# Side-chain changes in a minibinder against an Enterobacterales recombinase

The target was a recombinase from Enterobacterales, possibly one domain of it.

Target sequence: MTKYTDAALLTADRCQGMDRPDVKKVWAYTIQELNAYDEGCPRNAFIGLCEEGMVKGIPSGCYGLRKDNKNKGYAVAAANLIMSGHEVDNNAIWQQVTSGYVQPHDQVNIVIALYDAGLLQHGSMAEK

Starting binder: MKLTVLRKQDDYRLVRIEEDKGRYRFVIAKRISPDIFSFVDEGFRYIYRAEGDDLVLVAVEPAQ

Structure prediction before any mutation:
């Protein structure tokens, strides 16, 4: 588990109870507090889960990602696999989500950490 | 206040704080010396000594 999984747990916690949390800003402050670089892959994986309403306590919405952000796609697919009970192994999930040739940067580790902490939930069912 | 150390990094410990009704919070206890970790919560600084995988409370003082 890396500082980016720690950042995901802390950012989720720090955003609790806010109607419109500035998730990107809280992530940035959290990463700085951990003395880590604000790497785009893990950040966008976490924010992508938030946009889909998959992090308990954080409302769905736009938190600044492009519509086709690949790291959001990876994180959402991994979250669905884990919550379906289909797969829980990090490497197996990553292989399934990416077909195996993309280098991981904690995208699945963040999803696993949120799931293990009880902070992961099914995405918003508000089909628009 | 019940603490569980979830993760250890060279410069901090990630801790889970158990609150009433089974709710949890997460905080960072930052290393301030080889065996001493600290965090600020609700205006107080909590100071812990690391003993194995655990943190043992040593002091509580007002923050600022």
């Amino acid at each position: 588990m890396t500082k980016y999984t720690d950042a995901a747990l802390l950012t989720a916690d720090r955003c609790q109870g806010m109607d419109r949390p500035d998730v990107k800003k809280v992530w940035a402050y959290t990463i700085q507090e951990l003395n880590a670089y604000d790497e785009g892959c893990p950040r966008n994986a976490f924010i992508g889960l938030c946009e889909e309403g998959m992090v308990k306590g954080i409302p769905s919405g736009c938190y600044g990602l492009r519509k086709d952000n690949k790291n959001k796609g990876y994180a959402v697919a991994a979250a669905n696999l884990i919550m379906s009970g289909h797969e829980v192994d990090n490497n197996a999930i990553w292989q399934q989500v990416t077909s195996g040739y993309v280098q991981p940067h904690d995208q699945v580790n963040i999803v696993i950490a949120l799931y293990d902490a009880g902070l992961l939930q099914h995405g918003s069912m508000a089909e628009k | 206040m019940k603490l569980t150390v979830l993760r250890k990094q060279d410069d901090y410990r990630l801790v889970r704080i158990e609150e009433d009704k089974g709710r949890y919070r997460f905080v960072i206890a930052k290393r301030i010396s080889p065996d001493i970790f600290s965090f600020v919560d609700e205006g107080f600084r909590y100071i812990y000594r690391a003993e194995g995988d655990d943190l043992v409370l040593v002091a509580v003082e007002p923050a600022q």

All structures and changes in binding below were predicted computationally, and none was confirmed by measurement.

## Round 1: Y12I

The binder bearing Y12I was predicted to underperform the starting design. Tyr12, on the binder's second strand, had rested against target Lys3, Asp6 and Leu34 and hydrogen-bonded to Asp6. The variant could not be placed reliably, but isoleucine's shorter reach and lack of a hydroxyl were plausible causes.

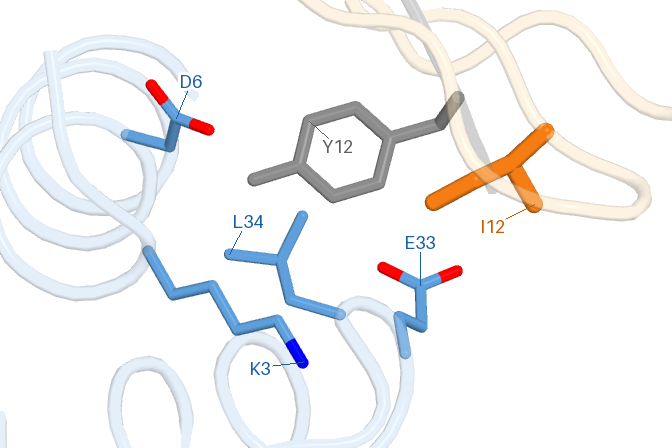
Y12I near target Lys3, Asp6 and Leu34, with the old side chain gray, the new one orange and target residues blue. Here and below, any dashes link polar atoms that lie close in one sampled model; the text goes by what most predictions agree on, which may be fewer bonds.

## Round 2: Y12H

The Y12H variant was computed to bind far less strongly than the start, and its position on the target was uncertain. Histidine has a ring and can donate a hydrogen bond, but it may have been too short to span target Asp6 and Leu34 as tyrosine did.

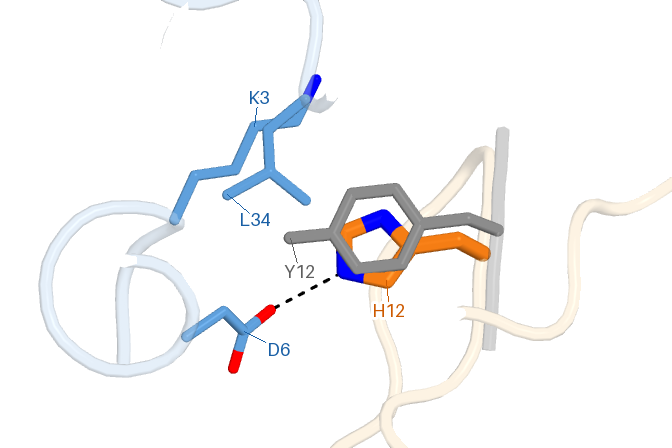
Y12H beside target Lys3, Asp6 and Leu34.

## Round 3: R25K/F26K

R25K/F26K greatly weakened predicted affinity relative to the start. On the binder's third strand, Arg25 had only grazed target Asp13, while Phe26 lay against it and formed a backbone hydrogen bond with it. Two lysines near an aspartate might look attractive, but no dependable complex emerged, and their effects could not be separated.

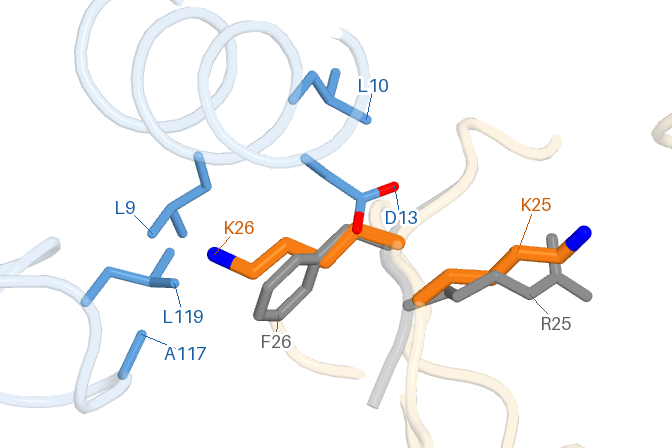
R25K/F26K laid onto the earlier design's pose, near target Leu9, Asp13 and Ala117.

## Round 4: F26H/I28L

Variant F26H/I28L showed a large gain in modelled affinity and became the best design so far. His26 kept the backbone hydrogen bond to target Asp13, added another hydrogen bond to it and touched target Leu9. Leu28 retained isoleucine's contacts with target Leu10 and Leu34 and also reached Glu33.

Elsewhere, binder Arg7 picked up target Thr2, while binder Gln9 lost its hydrogen bond to target Asp6 and binder Asp11 its salt bridge to target Lys3. A better fit along the third strand probably outweighed those losses, though neither change could be credited alone.

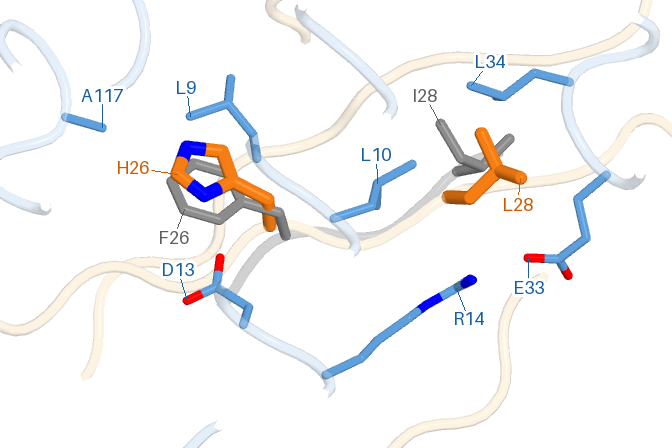
F26H/I28L with target Leu9, Leu10, Asp13, Glu33 and Leu34.

## Round 5: H26Y

With H26Y, the binder was predicted to hold the target more firmly, and the change was carried forward. Tyr26 gave up histidine's extra hydrogen bond, kept the backbone one, and settled against target Leu9, Asp13 and Ala117. Binder Arg25 also gained a salt bridge to Asp13. The larger ring probably covered this partly hydrophobic patch better.

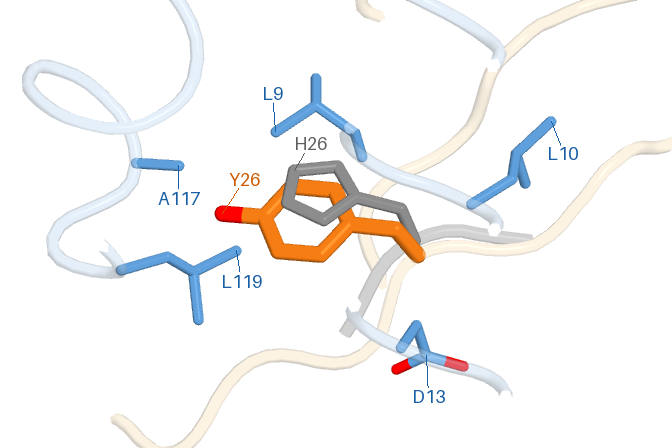
H26Y beside target Leu9, Asp13, Ala117 and Leu119.

## Round 6: Y24H

The binder bearing Y24H performed about like the best design so far in the predictions, so Tyr24 stayed. Both rings only brushed target Asp13, leaving little direct interaction to gain or lose.

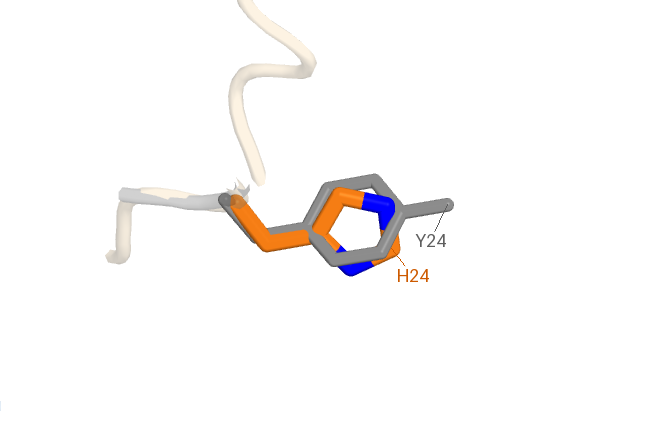
Y24H, with no target residue close enough to be drawn.

## Round 7: R25D

The R25D variant was expected to bind less strongly than the best design so far. Arginine's salt bridge with target Asp13 gave way to two neighbouring negative charges, which presumably repelled each other. Binder Tyr26 also lost contact with target Ala117.

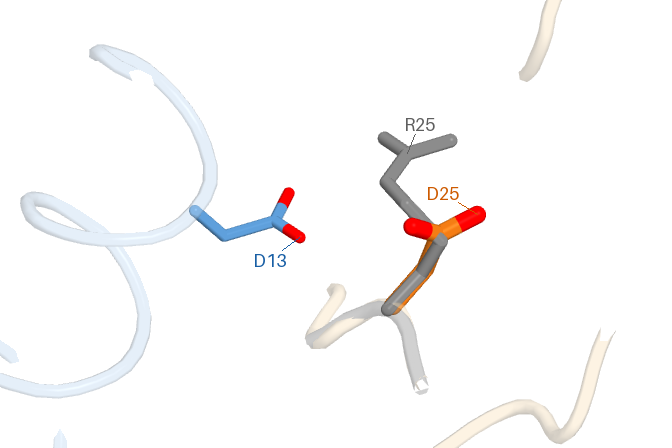
R25D beside target Asp13.

## Round 8: R25K

On its own, R25K weakened predicted affinity. Lysine preserved the positive charge but scarcely met target Asp13, and the salt bridge disappeared. This suggested that arginine's reach and broad guanidinium group mattered beyond charge alone.

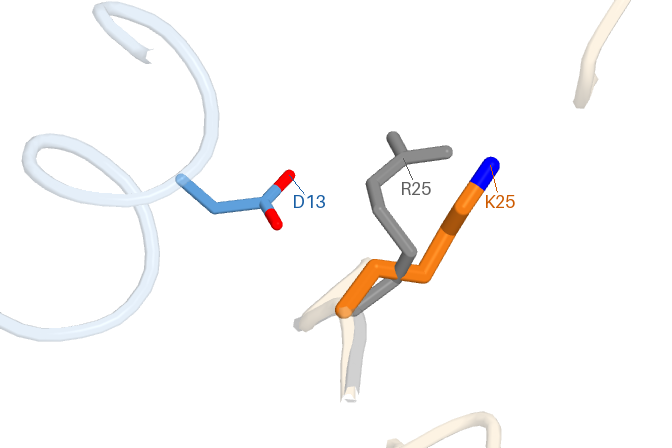
R25K beside target Asp13.

## Round 9: R7Y

Variant R7Y showed a large loss in computed affinity. Arg7, on the binder's first strand, had lain along target Met1, Thr2 and Asp6 and formed a salt bridge with Asp6. The variant's contacts were uncertain, but a bulky, rigid ring may have fitted poorly against the target's N-terminus.

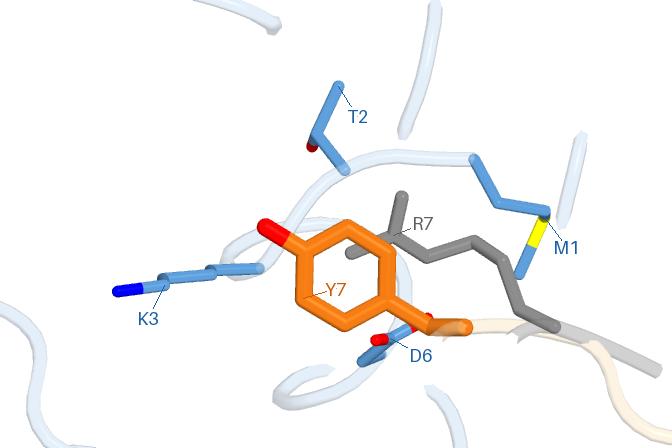
R7Y near target Met1, Thr2, Lys3 and Asp6.

## Round 10: R25L

With R25L, the modelled binder held the target less firmly. Leucine hardly touched target Asp13 and had no charge to pair with it. Like aspartate and lysine, it gave up arginine's salt bridge, the likely common cause.

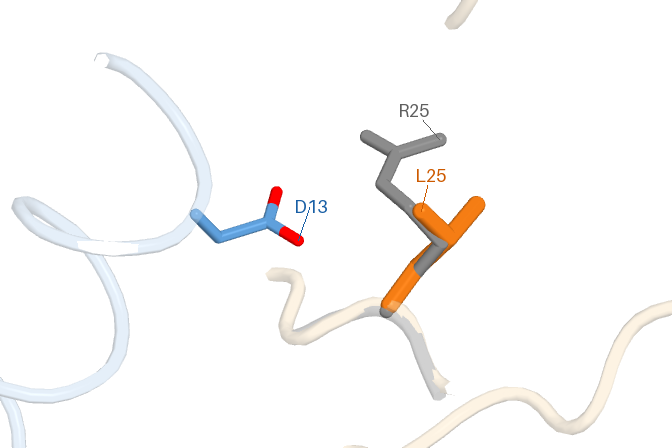
R25L beside target Asp13.

## Round 11: R7W/Q9W

The binder bearing R7W/Q9W was predicted to fall far short of the best design so far and had no reliable placement. Tryptophan could not reproduce Arg7's salt bridge to target Asp6, whereas Gln9 had merely skimmed target Lys3. Either the lost charge or crowding by the large rings could have been responsible.

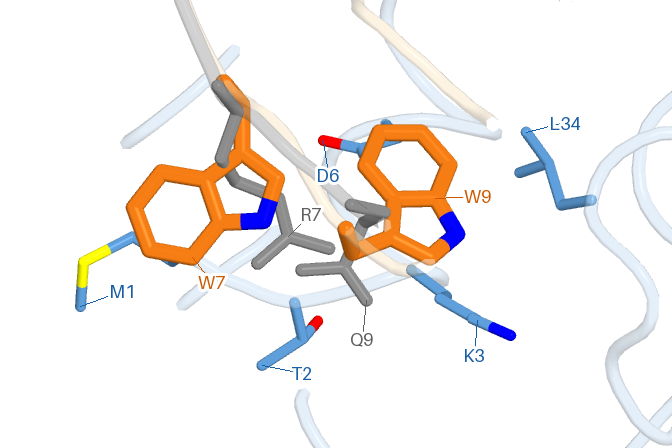
R7W/Q9W laid onto the earlier design's pose, near target Met1, Lys3 and Asp6.

## Round 12: L14I

The L14I variant was computed to bind less strongly. Both isomers sat on the second strand against target Asp6 and Leu10. Binder Tyr26 even gained contact with target Leu119 and a hydrogen bond to the backbone of target Ala117, so the contacts did not explain the loss.

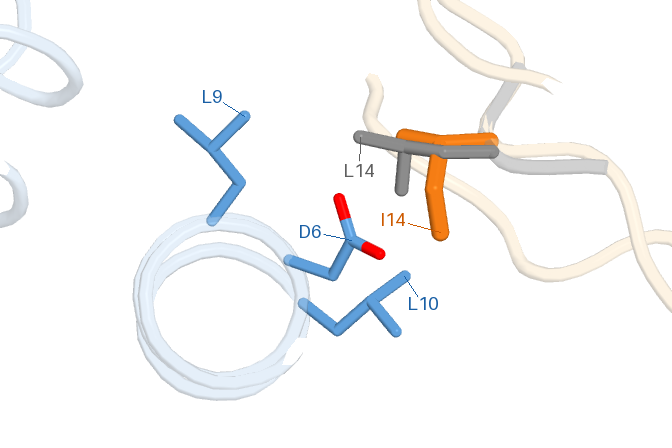
L14I beside target Asp6, Leu9 and Leu10.

## Round 13: Y24I/L28Y

Y24I/L28Y sharply weakened predicted affinity, leaving no trustworthy bound structure. Binder Tyr24 had been peripheral, but Leu28 had nestled among target Leu10, Glu33 and Leu34. Tyrosine may have been too large and polar for that spot, although this pair alone could not establish it.

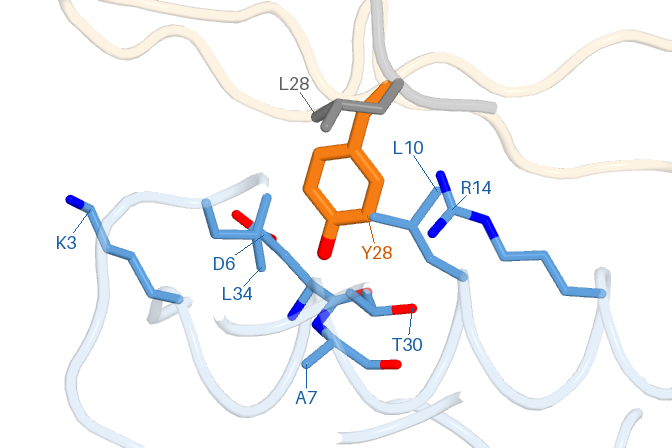
L28Y laid onto the earlier design's pose, near target Leu10, Thr30 and Leu34.

## Round 14: Q9S

Variant Q9S showed a loss in modelled affinity. Both glutamine and serine made only glancing contact with target Lys3 from the first strand, and binder Asp11 gained a hydrogen bond to target Asn35. The contacts offered no clear reason for the decline.

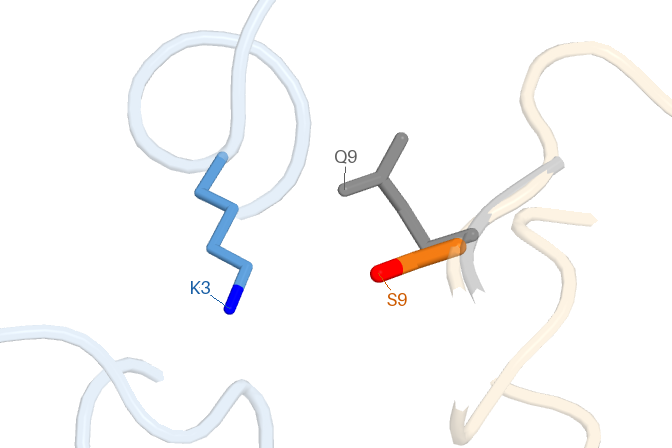
Q9S beside target Lys3.

## Round 15: Y12F/K30E

With Y12F/K30E, the binder was predicted to hold the target far less firmly, and its placement was unresolved. Phenylalanine removed the hydroxyl that Tyr12 had offered target Asp6. Glutamate replaced Lys30, the third-strand salt-bridge partner of target Glu33, with a potentially repulsive charge. Either or both could have done the damage.

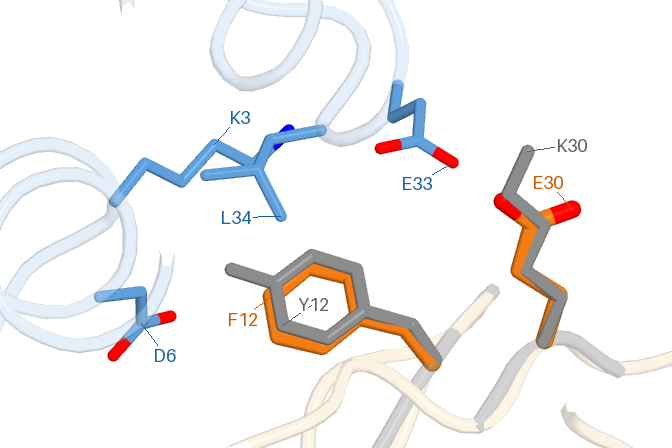
Y12F/K30E laid onto the earlier design's pose, near target Asp6, Glu33 and Leu34.

## Round 16: R7H

The binder bearing R7H was predicted to roughly match the best design so far, and Arg7 was retained. Histidine kept the contacts with target Met1, Thr2 and Asp6, trading the salt bridge for hydrogen bonds to Asp6 and the Met1 backbone. Binder Gln9 also gained contact with target Lys3. A salt bridge therefore seemed dispensable here if a well-fitting polar group took over.

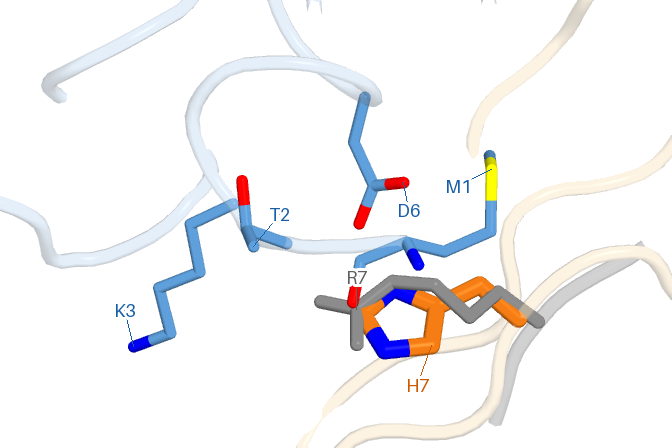
R7H near target Met1, Thr2, Lys3 and Asp6.

## Round 17: D11E

The D11E variant was expected to bind about as strongly as the best design so far and was not kept. Asp11, in a binder loop, had only grazed target Asn35, and glutamate made no lasting contact, so little appeared to be at stake.

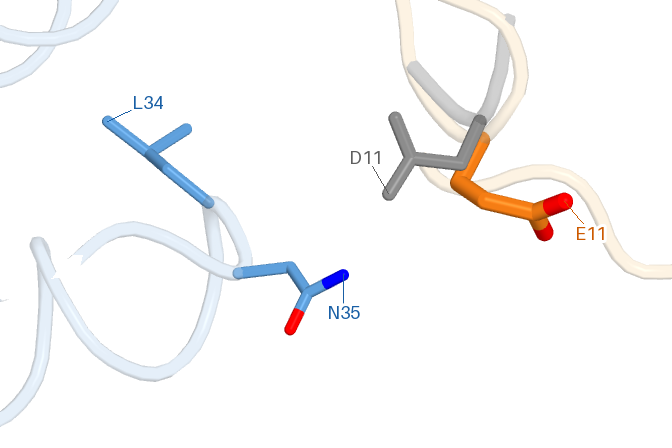
D11E near target Leu34 and Asn35.

## Round 18: Y26F/F44N

Y26F/F44N left predicted affinity about as it was and was not adopted. Phe26 kept the backbone hydrogen bond to target Asp13 and the contacts with Leu9 and Ala117, while its packing shifted from Asp13 to Leu119. Position 44, on the binder's fifth strand, had no steady contact before or after. The Tyr26 hydroxyl thus looked nonessential, unless the two changes offset each other.

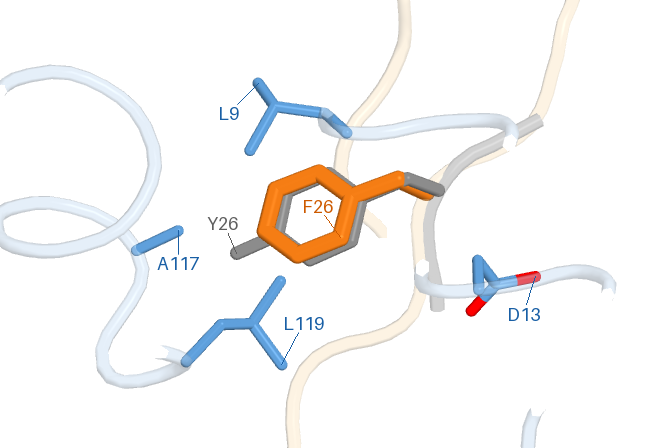
Y26F beside target Leu9, Asp13, Ala117 and Leu119.

## Round 19: Y24I

Variant Y24I showed a gain in computed affinity and was kept. Isoleucine, like tyrosine, only brushed target Asp13, so the contacts did not account for it. Its preference for β-strands may have helped. The result also pointed to L28Y as the harmful change in round 13.

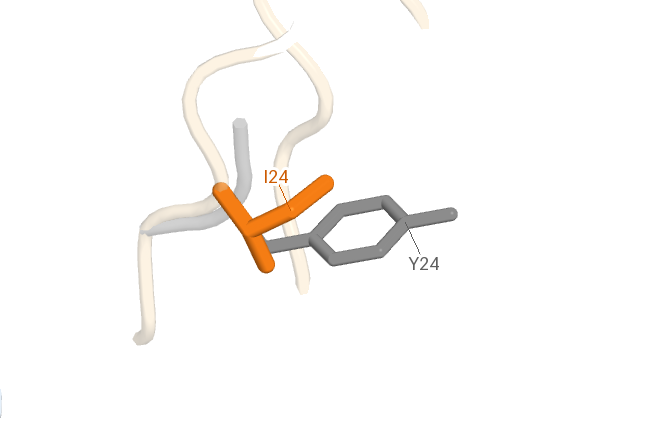
Y24I, with no target residue near enough to be shown.

## The best design and what the target wants

The best design overall carried Y24I/F26Y/I28L. It was predicted to bind far better than the start, with a confidently modelled interface.

Final sequence: MKLTVLRKQDDYRLVRIEEDKGRIRYVLAKRISPDIFSFVDEGFRYIYRAEGDDLVLVAVEPAQ

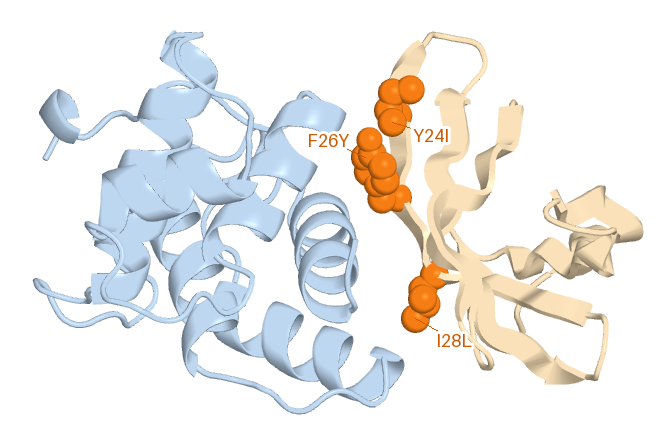
The final complex, with the target pale blue, the binder pale orange and the side chains changed by Y24I/F26Y/I28L as orange spheres.

The predictions favored a binder that gave target Asp6 and Asp13 well-placed polar partners and covered the hydrophobic surface nearby. Asp6 was best served by tyrosine at binder position 12 and arginine or histidine at 7. Asp13 took a salt bridge from arginine at 25 and a backbone hydrogen bond with residue 26.

For packing, the predictions favored tyrosine, or possibly phenylalanine, at binder position 26 against target Leu9 and Ala117. Leucine suited position 14 against target Leu10, and position 28 against Leu10 and Leu34, although I28L was never assessed alone. At the binder's edges, Ile24 and Gln9 were preferred for unclear reasons.

The single changes to avoid, by these predictions, were isoleucine or histidine at 12, tyrosine at 7, serine at 9, isoleucine at 14, and aspartate, leucine or even lysine at 25. Tyrosine at 28 was strongly implicated too, while R7W/Q9W, Y12F/K30E and R25K/F26K were disfavored as pairs.